The binder covered a largely charged, mostly helical surface of fluorescence recovery protein from Pseudomonadota. This surface ran from an acidic helix face, across a neighbouring loop rich in glutamate and arginine, to the C-terminus.

Target sequence: MHDLKWSAAEKKLAHHVFEAALTTELAEIMADFKARAAAITQPQEIWPLQEYLARKQREIDRKYDYRYSQLLFVFGQLIREERVQEAQLAGLSEEKLGYIRRSASL

Starting antibody Fv, heavy and light variable domains: VH: EVQLVESGGGLVQPGGSLRLSCAASGFALIAYSIHWVRKAPGKGLEWVARIRTMQGIIRYADSVKGRFTISADTSKNTAYLQMNSLRAEDTAVYYCSRSIFSEVRVFEYWGQGTLVTVSS VL: DIQMTQSPSSLSASVGDRVTITCRASQDINRYLAWYQEKPGKAPKLLIYSADTLQSGVPSRFSGSRSGTDFTLTISSLQPEDFATYYCQQDHDGLLTFGQGTKVEIK

A model of the two together, with the target as the first chain:
């Protein structure tokens, strides 16, 4: 099976891009939660808001998987979602960039 | 609850300019991609532009590239479409829309639209 | 550029009929296709995304399917409120191309 090697420089770059993307998405969720909370007018509307947060937590936990066997797929998804641009990953080998591009098309 | 309200449409001469606004409520614009889509009289839907607001990633349809500029002011929860060098074929109802941002860009919420008429 | 070709351009059907609308992509777009309903004077309404996933609140008589680059919207039993124009939209290349539309008229 495919056993890609990650150099120390590649690991550092991947960690930086991954953590920056996660931090940014959490900031988006926080801003969106505040806006949604400000828009409710009835007490029973808090339960849909709880459901929204629970769903976001599951999405984050599933998407941000920092196992090296999954990381090229993670970056492909982040590129498709326009949370990361390929230029930010330019320090990765061309082989890895090729897998990321194919994954972003899925 | 979720609302998008377009404004700024009107009558303008060819070569003129207009700025459209899309005021969002019930969600934070910074967390989403915001799109402009137009429908010309007697024609179909045409995607015009989008902005991935937090990242500032912008895309345009070829038909408007170089003439239109999409932007957002997250402090006002509002997106804009600056339309320059307007042509008769830009006559349309312009909608703003929010997309689902996971793996698909689809238009789940739409405003009521604002009419732009480019005529002498 | 990815072109989306809808057929037919229009059709007439009776209440209760099974209606099928086809959208063909000029190249592989994976499952990145959505269907919209548009009525005069109203904003379009999302029906189906990712080829076959029904949007929340859309009646179950609407369904989508994919065979290669051919996509199908089916209305299993046409209702009076389904008189509208239907559009497909692709999102494979990020340019979000729409089909030209299919007008469904009630006999």
């Amino acid at each position: 099976m495919h056993d890609l090697k990650w150099s120390a420089a590649e690991k550092k770059l991947a960690h930086h891009v991954f953590e920056a993307a996660l931090t940014t998405e959490l900031a988006e969720i926080m801003a969106d939660f505040k806006a949604r909370a400000a828009a409710i007018t009835q007490p029973q509307e808090i339960w849909p808001l709880q459901e929204y947060l629970a769903r976001k937590q599951r999405e984050i936990d599933r998407k941000y998987d920092y196992r090296y066997s999954q990381l090229l797929f993670v970056f492909g998804q982040l590129i498709r979602e326009e949370r990361v641009q390929e230029a930010q990953l330019a320090g990765l080998s061309e082989e890895k960039l090729g897998y990321i591009r194919r994954s972003a098309s899925l | 609850e979720v609302q998008l309200v377009e404004s700024g449409g009107g009558l303008v001469q060819p070569g003129g300019s207009l700025r459209l606004s899309c005021a969002a409520s019930g969600f934070a614009l910074i967390a989403y991609s915001i799109h402009w889509v137009r429908k010309a009289p007697g024609k179909g839907l045409e995607w015009v532009a989008r902005i991935r607001t937090m990242q500032g990633i912008i895309r345009y349809a070829d038909s408007v590239k170089g003439r239109f500029t999409i932007s957002a002011d997250t402090s006002k929860n509002t997106a804009y479409l600056q339309m320059n060098s307007l042509r008769a074929e830009d006559t349309a109802v312009y909608y703003c829309s929010r997309s689902i941002f996971s793996e698909v860009r689809v238009f789940e919420y739409w405003g009521q639209g604002t009419l732009v008429t480019v005529s002498s | 550029d990815i072109q989306m070709t809808q057929s037919p351009s229009s059709l007439s059907a009776s209440v209760g009929d099974r209606v099928t609308i086809t959208c063909r992509a000029s190249q592989d777009i994976n499952r990145y296709l959505a269907w919209y309903q548009e009525k005069p004077g109203k904003a379009p309404k999302l029906l189906i995304y990712s080829a076959d996933t029904l949007q929340s609140g859309v009646p179950s008589r609407f369904s989508g399917s994919r065979s290669g680059t051919d996509f199908t919207l089916t209305i299993s039993s046409l209702q009076p409120e389904d008189f509208a124009t239907y559009y497909c939209q692709q999102d494979h290349d990020g340019l979000l191309t729409f089909g030209q539309g299919t007008k469904v008229e009630i006999k």

Numbering is sequential along each chain rather than by an antibody scheme. Binder residues are marked heavy or light, and all others belong to the target. The structures, and every verdict on whether binding rose, fell or held, came from computation rather than measurement.

At the start, heavy CDR-H1 and CDR-H2 lay along the helix bearing Glu28 and Asp32. CDR-H2 and CDR-H3 met the Arg80 to Arg83 stretch, and the light chain reached Arg80 and the terminal Leu106. Each design was built from, and compared with, the best design so far.

Heavy S102A + R105K was predicted to impair binding. In CDR-H3, heavy Ala102 rested against Glu81, which the serine had only grazed. Heavy Lys105 kept the arginine's hydrogen bond to the Arg80 backbone and added contact with Glu82. These contacts did not explain the loss, and the starting design was retained.

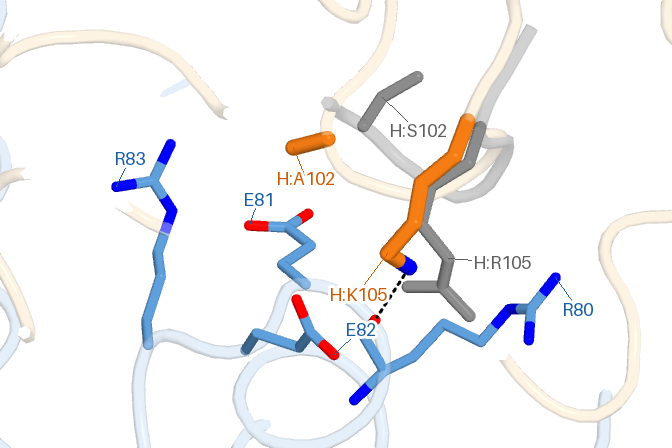
Heavy S102A + R105K beside target Arg80 to Arg83, with old side chains in gray, new ones in orange and target residues in blue. Dashes in these pictures mark polar contacts in a single prediction; some don't hold up in repeat predictions, and the text doesn't count them.

Heavy A31V + R98K was predicted to impair binding severely. Heavy Ala31 of CDR-H1 had fitted against Glu28 and Asp32, where a branched valine may have lacked room. At the base of CDR-H3, lysine preserved the positive charge of heavy Arg98 near Arg36. The complex could not be modelled reliably, so the new contacts were unknown.

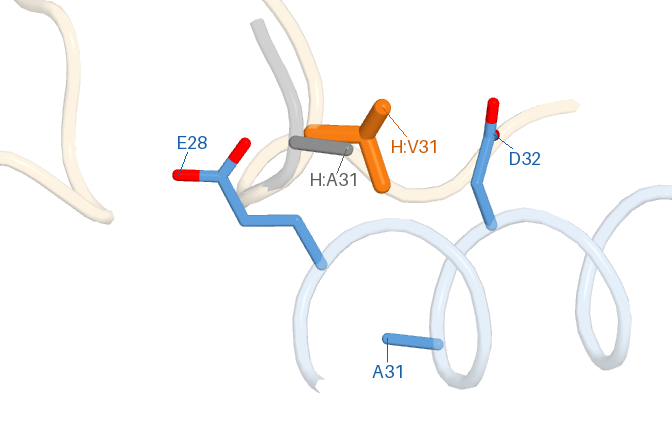
Heavy A31V, laid onto the earlier pose, with target Glu28, Ala31 and Asp32.

For heavy I57Q + light Y32K, the prediction was a large loss of binding, with no dependable model. Heavy Ile57 of CDR-H2 had leaned on Glu82 and Gln85. Light Tyr32 of CDR-L1 had lain against Arg80 and Leu106 and hydrogen-bonded to the latter's backbone. Both mutations removed nonpolar surface, and the lysine may also have been repelled by Arg80.

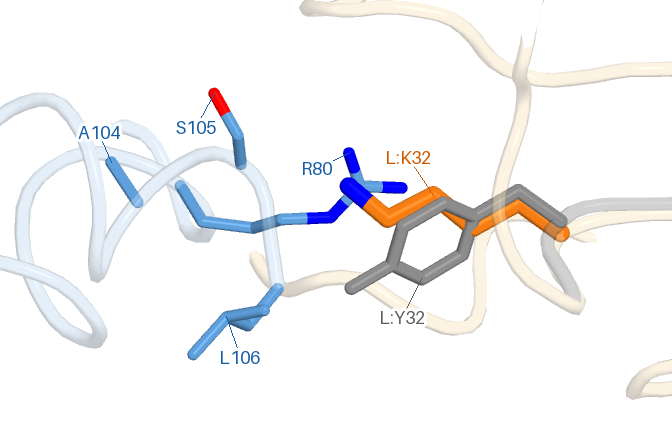
Light Y32K, laid onto the earlier pose, with target Arg80 and Ala104 to Leu106.

Heavy I30S + light Y32W was predicted to improve binding and became the best design so far. Heavy Ser30, like the isoleucine, only brushed Glu28 and target Ala31. Light Trp32 still covered Arg80 and Leu106, extended onto Ser105, and moved the hydrogen bond to the Ser105 backbone. Elsewhere, heavy Ser102 settled against Glu81 and heavy Met54 left Thr24. A broad indole suits both arginine and leucine neighbours, making it the likelier contributor, though it was not tested alone.

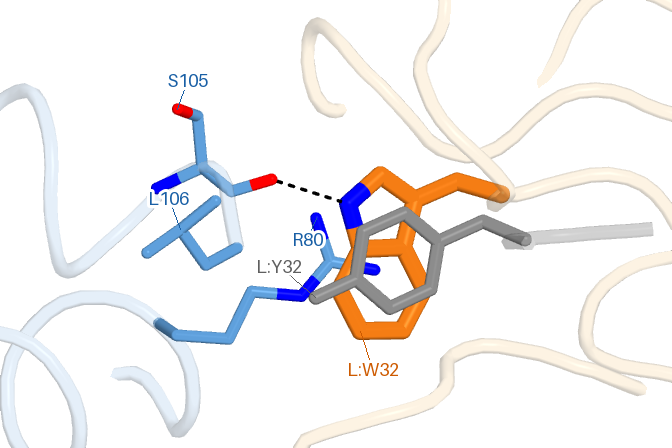
Light Y32W with target Arg80, Ser105 and Leu106.

Binding was predicted to be greatly impaired by heavy F27W + Y32D. In CDR-H1, heavy Trp27 stayed as marginal to Asp32 and Ala35 as the phenylalanine had been. Heavy Tyr32 had rested on target Asp32 and hydrogen-bonded to it and Arg36, whereas the aspartate made no lasting contact, plausibly being too short and repelled by the target's carboxylate. A salt bridge between heavy Arg105 and Glu82, present in the best design so far, also disappeared.

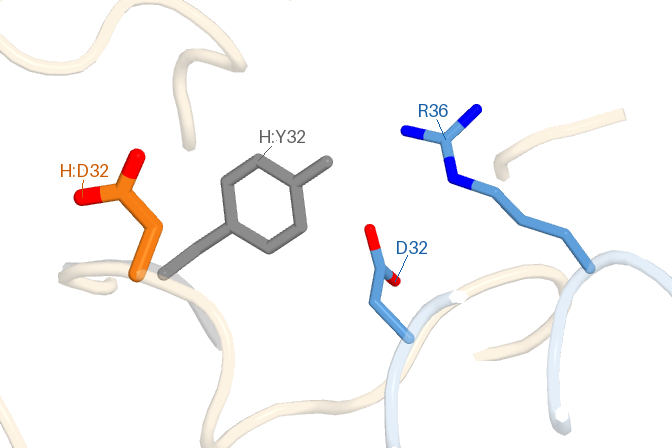
Heavy Y32D with target Asp32 and Arg36.

Heavy A31G + R105I was predicted to impair binding sharply, and its placement on the target was uncertain. Glycine removed the methyl group that had touched Glu28 and Asp32. Isoleucine could reproduce neither the side-chain hydrogen bonding of heavy Arg105 near Arg80 nor its salt bridge to Glu82.

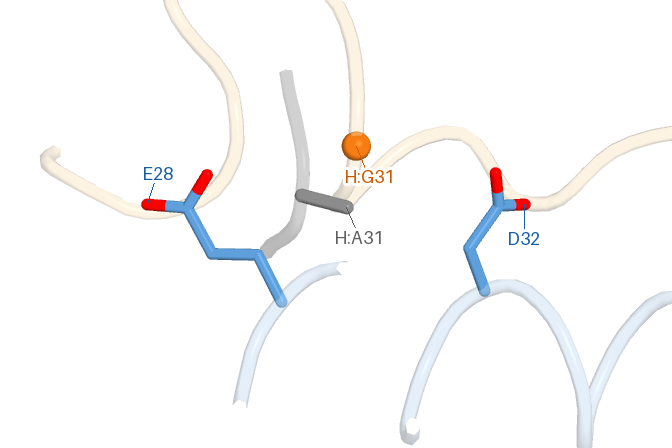
Heavy A31G with target Glu28 and Asp32.

A steep drop in binding was predicted for heavy F27R + R52N, which yielded no trustworthy complex. Heavy Arg52 of CDR-H2 had formed a salt bridge with Glu28 and hydrogen-bonded to the Glu81 and Glu82 backbone. Asparagine offered this acidic patch neither charge nor reach. Heavy Phe27 had hardly met the target, but this position often supports CDR-H1, so its replacement may have disturbed the loop.

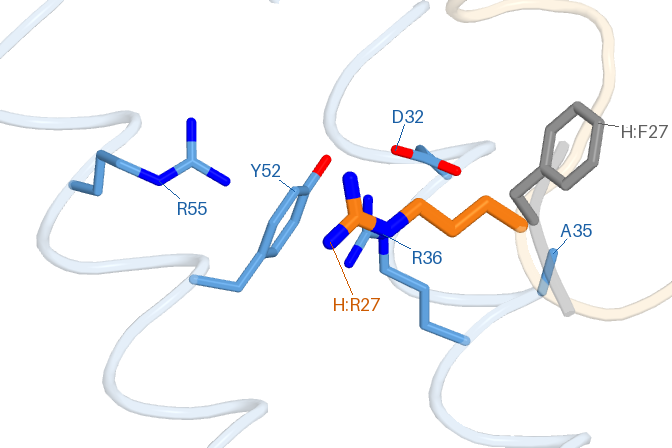
Heavy F27R, laid onto the earlier pose, with target Asp32, Ala35, Arg36, Tyr52 and Arg55.

Heavy Y32H + Q55Y was predicted to impair binding markedly. Heavy His32 kept the contact and hydrogen bond with target Asp32 but lost the bond to Arg36. In CDR-H2, heavy Tyr55 still lay against Thr24 and Arg83 but hydrogen-bonded to Arg83, where the glutamine had bonded to Glu28. The binder shifted, and heavy Ser102 lost touch with Glu81 and Arg83, suggesting that the new rings did not suit the earlier arrangement.

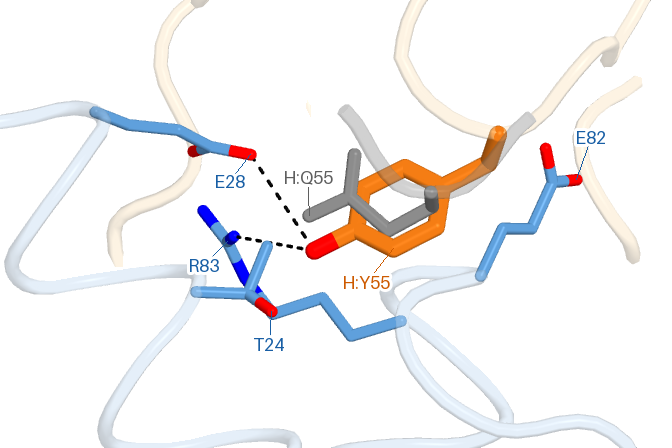
Heavy Q55Y with target Thr24, Glu28, Glu82 and Arg83.

With heavy S102L + R105N, predicted binding fell heavily and no reliable structure emerged. Leucine put a bulky nonpolar group where heavy Ser102 had touched Glu81 and hydrogen-bonded to Arg83. Asparagine at heavy 105 was polar but neutral, and was probably too short to span Arg80 and Glu82.

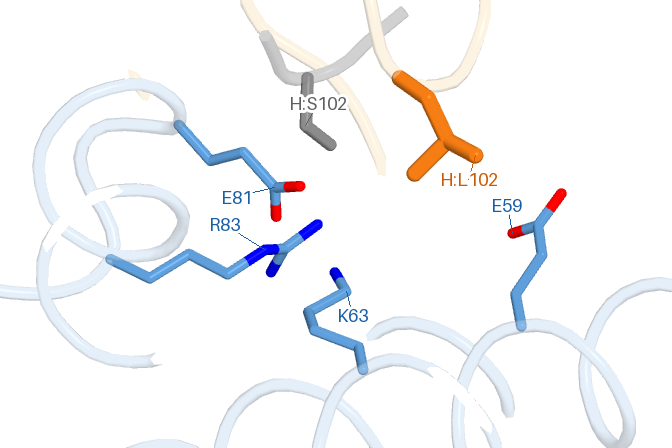
Heavy S102L, laid onto the earlier pose, with target Glu59, Lys63, Glu81 and Arg83.

Heavy A28W + E103Q was predicted to impair binding substantially, leaving the binding geometry in doubt. Heavy Ala28 had sat against target Ala31 and Asp32, hydrogen-bonding to the latter through its backbone, and tryptophan may have crowded that fit. Heavy Glu103 had made a backbone hydrogen bond to Arg80. Glutamine could in principle keep that bond, but it removed a charge lying near both Arg80 and Glu81.

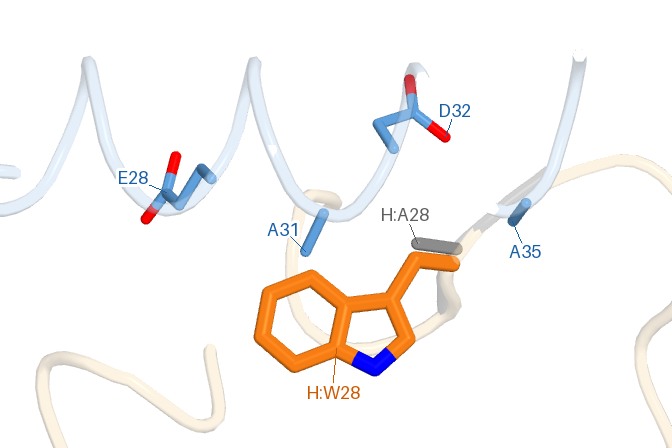
Heavy A28W with target Glu28, Ala31, Asp32 and Ala35.

Heavy F27Y + R52P was predicted to cause a major loss of binding and could not be placed with confidence. Tyrosine added only a hydroxyl at the edge of the interface. Proline looked the more disruptive change, since it stripped the charge and hydrogen-bond donors from heavy 52 and constrained the CDR-H2 backbone.

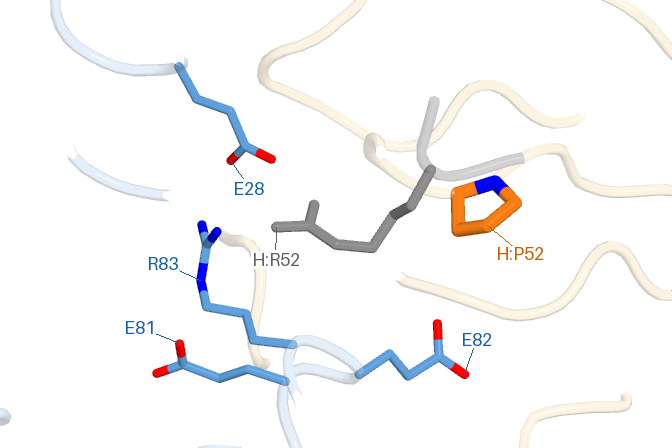
Heavy R52P with target Glu28, Glu81, Glu82 and Arg83.

Light N30K + R31K was predicted to leave binding essentially unchanged and was not kept. In CDR-L1, light Lys30 only skimmed Ser105 and Leu106, as the asparagine had, and neither residue at light 31 engaged the target consistently. Heavy Met54 regained contact with Thr24 without evident benefit.

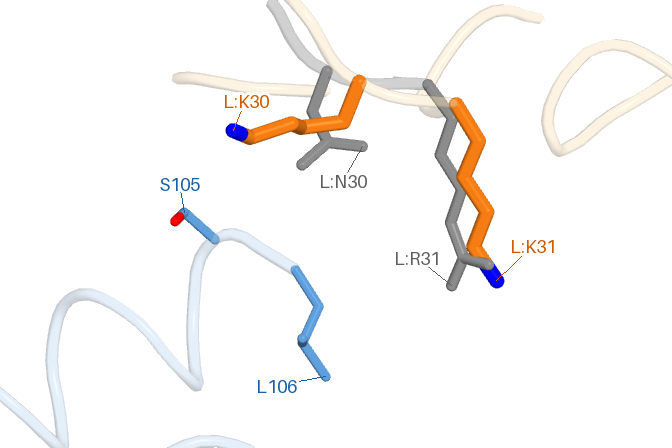
Light N30K + R31K with target Ser105 and Leu106.

Heavy I57V + F101D was predicted to improve binding, and both mutations were carried forward. The shorter heavy Val57 stayed against Glu82 but no longer reached Gln85, and heavy Arg52 lost its close packing with Glu82. In CDR-H3, heavy Phe101 had made no persistent contact, whereas the aspartate formed salt bridges with Arg55 and Lys56. Engaging this basic patch probably outweighed the nearness of Glu59, although the mutations were not separated.

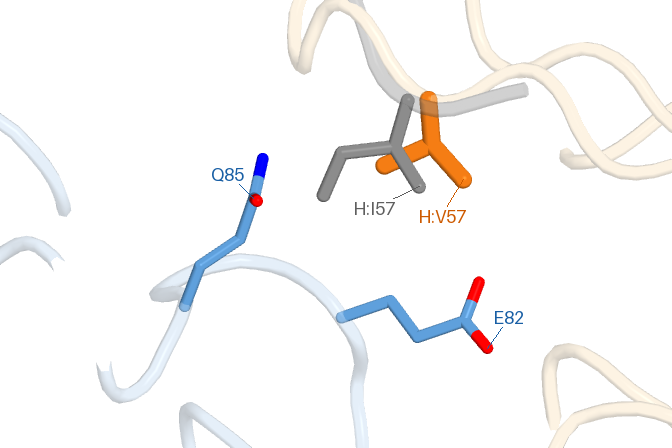
Heavy I57V with target Glu82 and Gln85.

Heavy F27P + V104I was predicted to impair binding strongly. Heavy Pro27 gained contact with Arg36, but its neighbour, heavy Ala28, no longer rested on target Ala31 and Asp32, consistent with a reshaped CDR-H1. Heavy Val104 had nestled against Glu81 and Glu82, and the larger isoleucine held neither contact. Heavy Gln55 also drew away from Arg83.

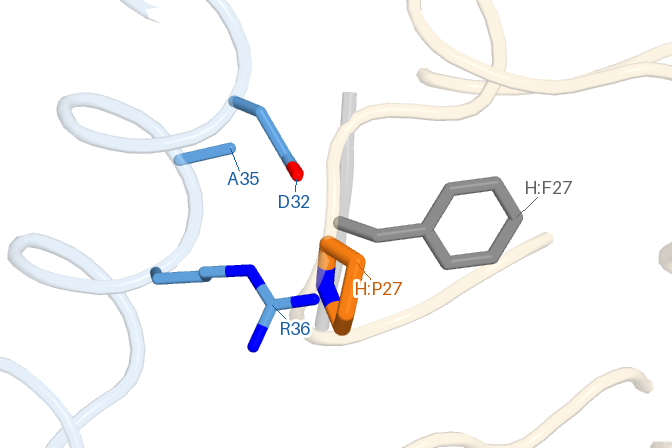
Heavy F27P with target Asp32, Ala35 and Arg36.

Much weaker binding was predicted for heavy R98S + R105Y, which lacked a credible bound structure. Serine removed a possible repulsion with Arg36, but arginine at the base of CDR-H3 often braces that loop. Tyrosine at heavy 105 could not supply the charge that had paired with Glu82.

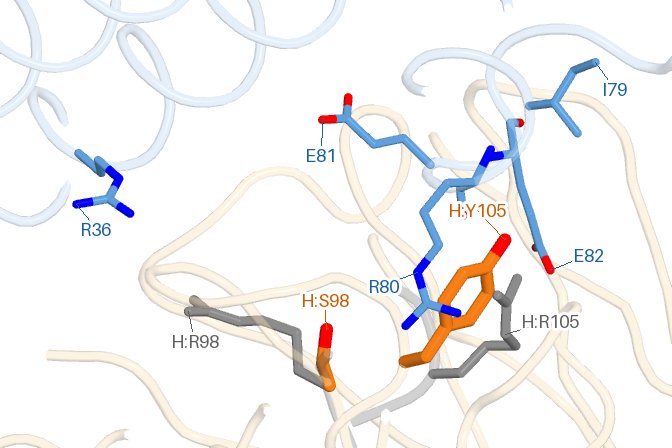
Heavy R98S + R105Y, laid onto the earlier pose, with target Arg36 and Ile79 to Glu82.

Heavy R52K + S102V was predicted to make little difference to binding and was not adopted. Heavy Lys52 gave up the Glu28 salt bridge and the bond to the Glu81 backbone, lying instead against Glu82 and Arg83. Heavy Val102 grazed Glu59 rather than Glu81, and the light-chain hydrogen bonds to Ser105 rearranged. Positive charge at heavy 52 may therefore have mattered more than the arginine's exact bonds.

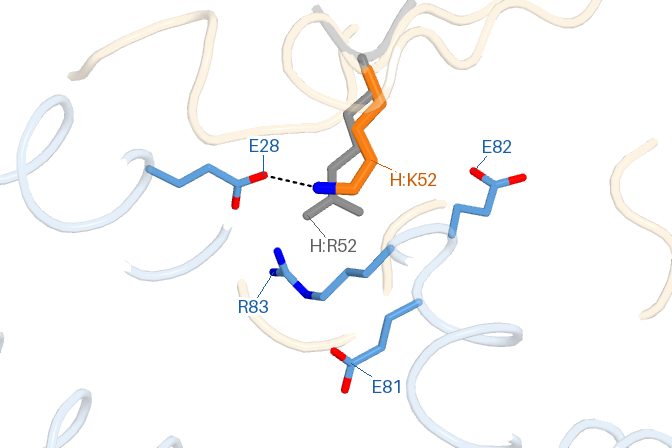
Heavy R52K with target Glu28, Glu81, Glu82 and Arg83.

The best design overall carried heavy I30S + I57V + F101D and light Y32W. It was predicted to bind far better than the starting design, and its interface was modelled with confidence.

Final sequences: VH: EVQLVESGGGLVQPGGSLRLSCAASGFALSAYSIHWVRKAPGKGLEWVARIRTMQGVIRYADSVKGRFTISADTSKNTAYLQMNSLRAEDTAVYYCSRSIDSEVRVFEYWGQGTLVTVSS VL: DIQMTQSPSSLSASVGDRVTITCRASQDINRWLAWYQEKPGKAPKLLIYSADTLQSGVPSRFSGSRSGTDFTLTISSLQPEDFATYYCQQDHDGLLTFGQGTKVEIK

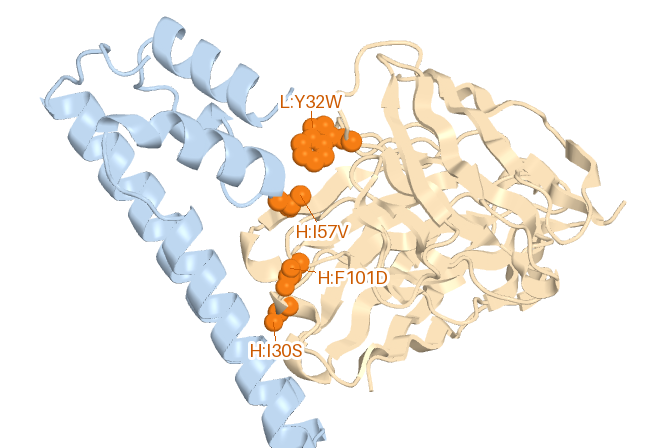
The final complex, with the target in pale blue, the binder in pale orange and side chains that differ from the start as orange spheres.

Taken together, the predictions favored small side chains against the acidic helix, with alanine at heavy 28 and 31, and a heavy Tyr32 linking target Asp32 and Arg36. Around Glu28 and Glu82 they favored positive charge: arginine or lysine at heavy 52, and arginine at heavy 105, where every design with a replacement fared worse. Heavy Arg50 also paired with Glu82, and heavy Gln55 bonded to Glu28. The target's basic residues were met by acids, with heavy Asp101 at Arg55 and Lys56, and heavy Glu103 and light Asp91 at Arg80. A large aromatic residue at light 32 suited Arg80 and the C-terminus, and valine suited heavy 57 and 104 beside Glu82.

The predictions argued against bulk facing the helix, loss of the positive charges near Glu82, acid next to target Asp32, and lysine at light 32. They also favored keeping heavy Phe27 and Arg98, which may have supported their loops despite contributing little direct contact. Because every design changed two residues, each of these preferences remained an inference.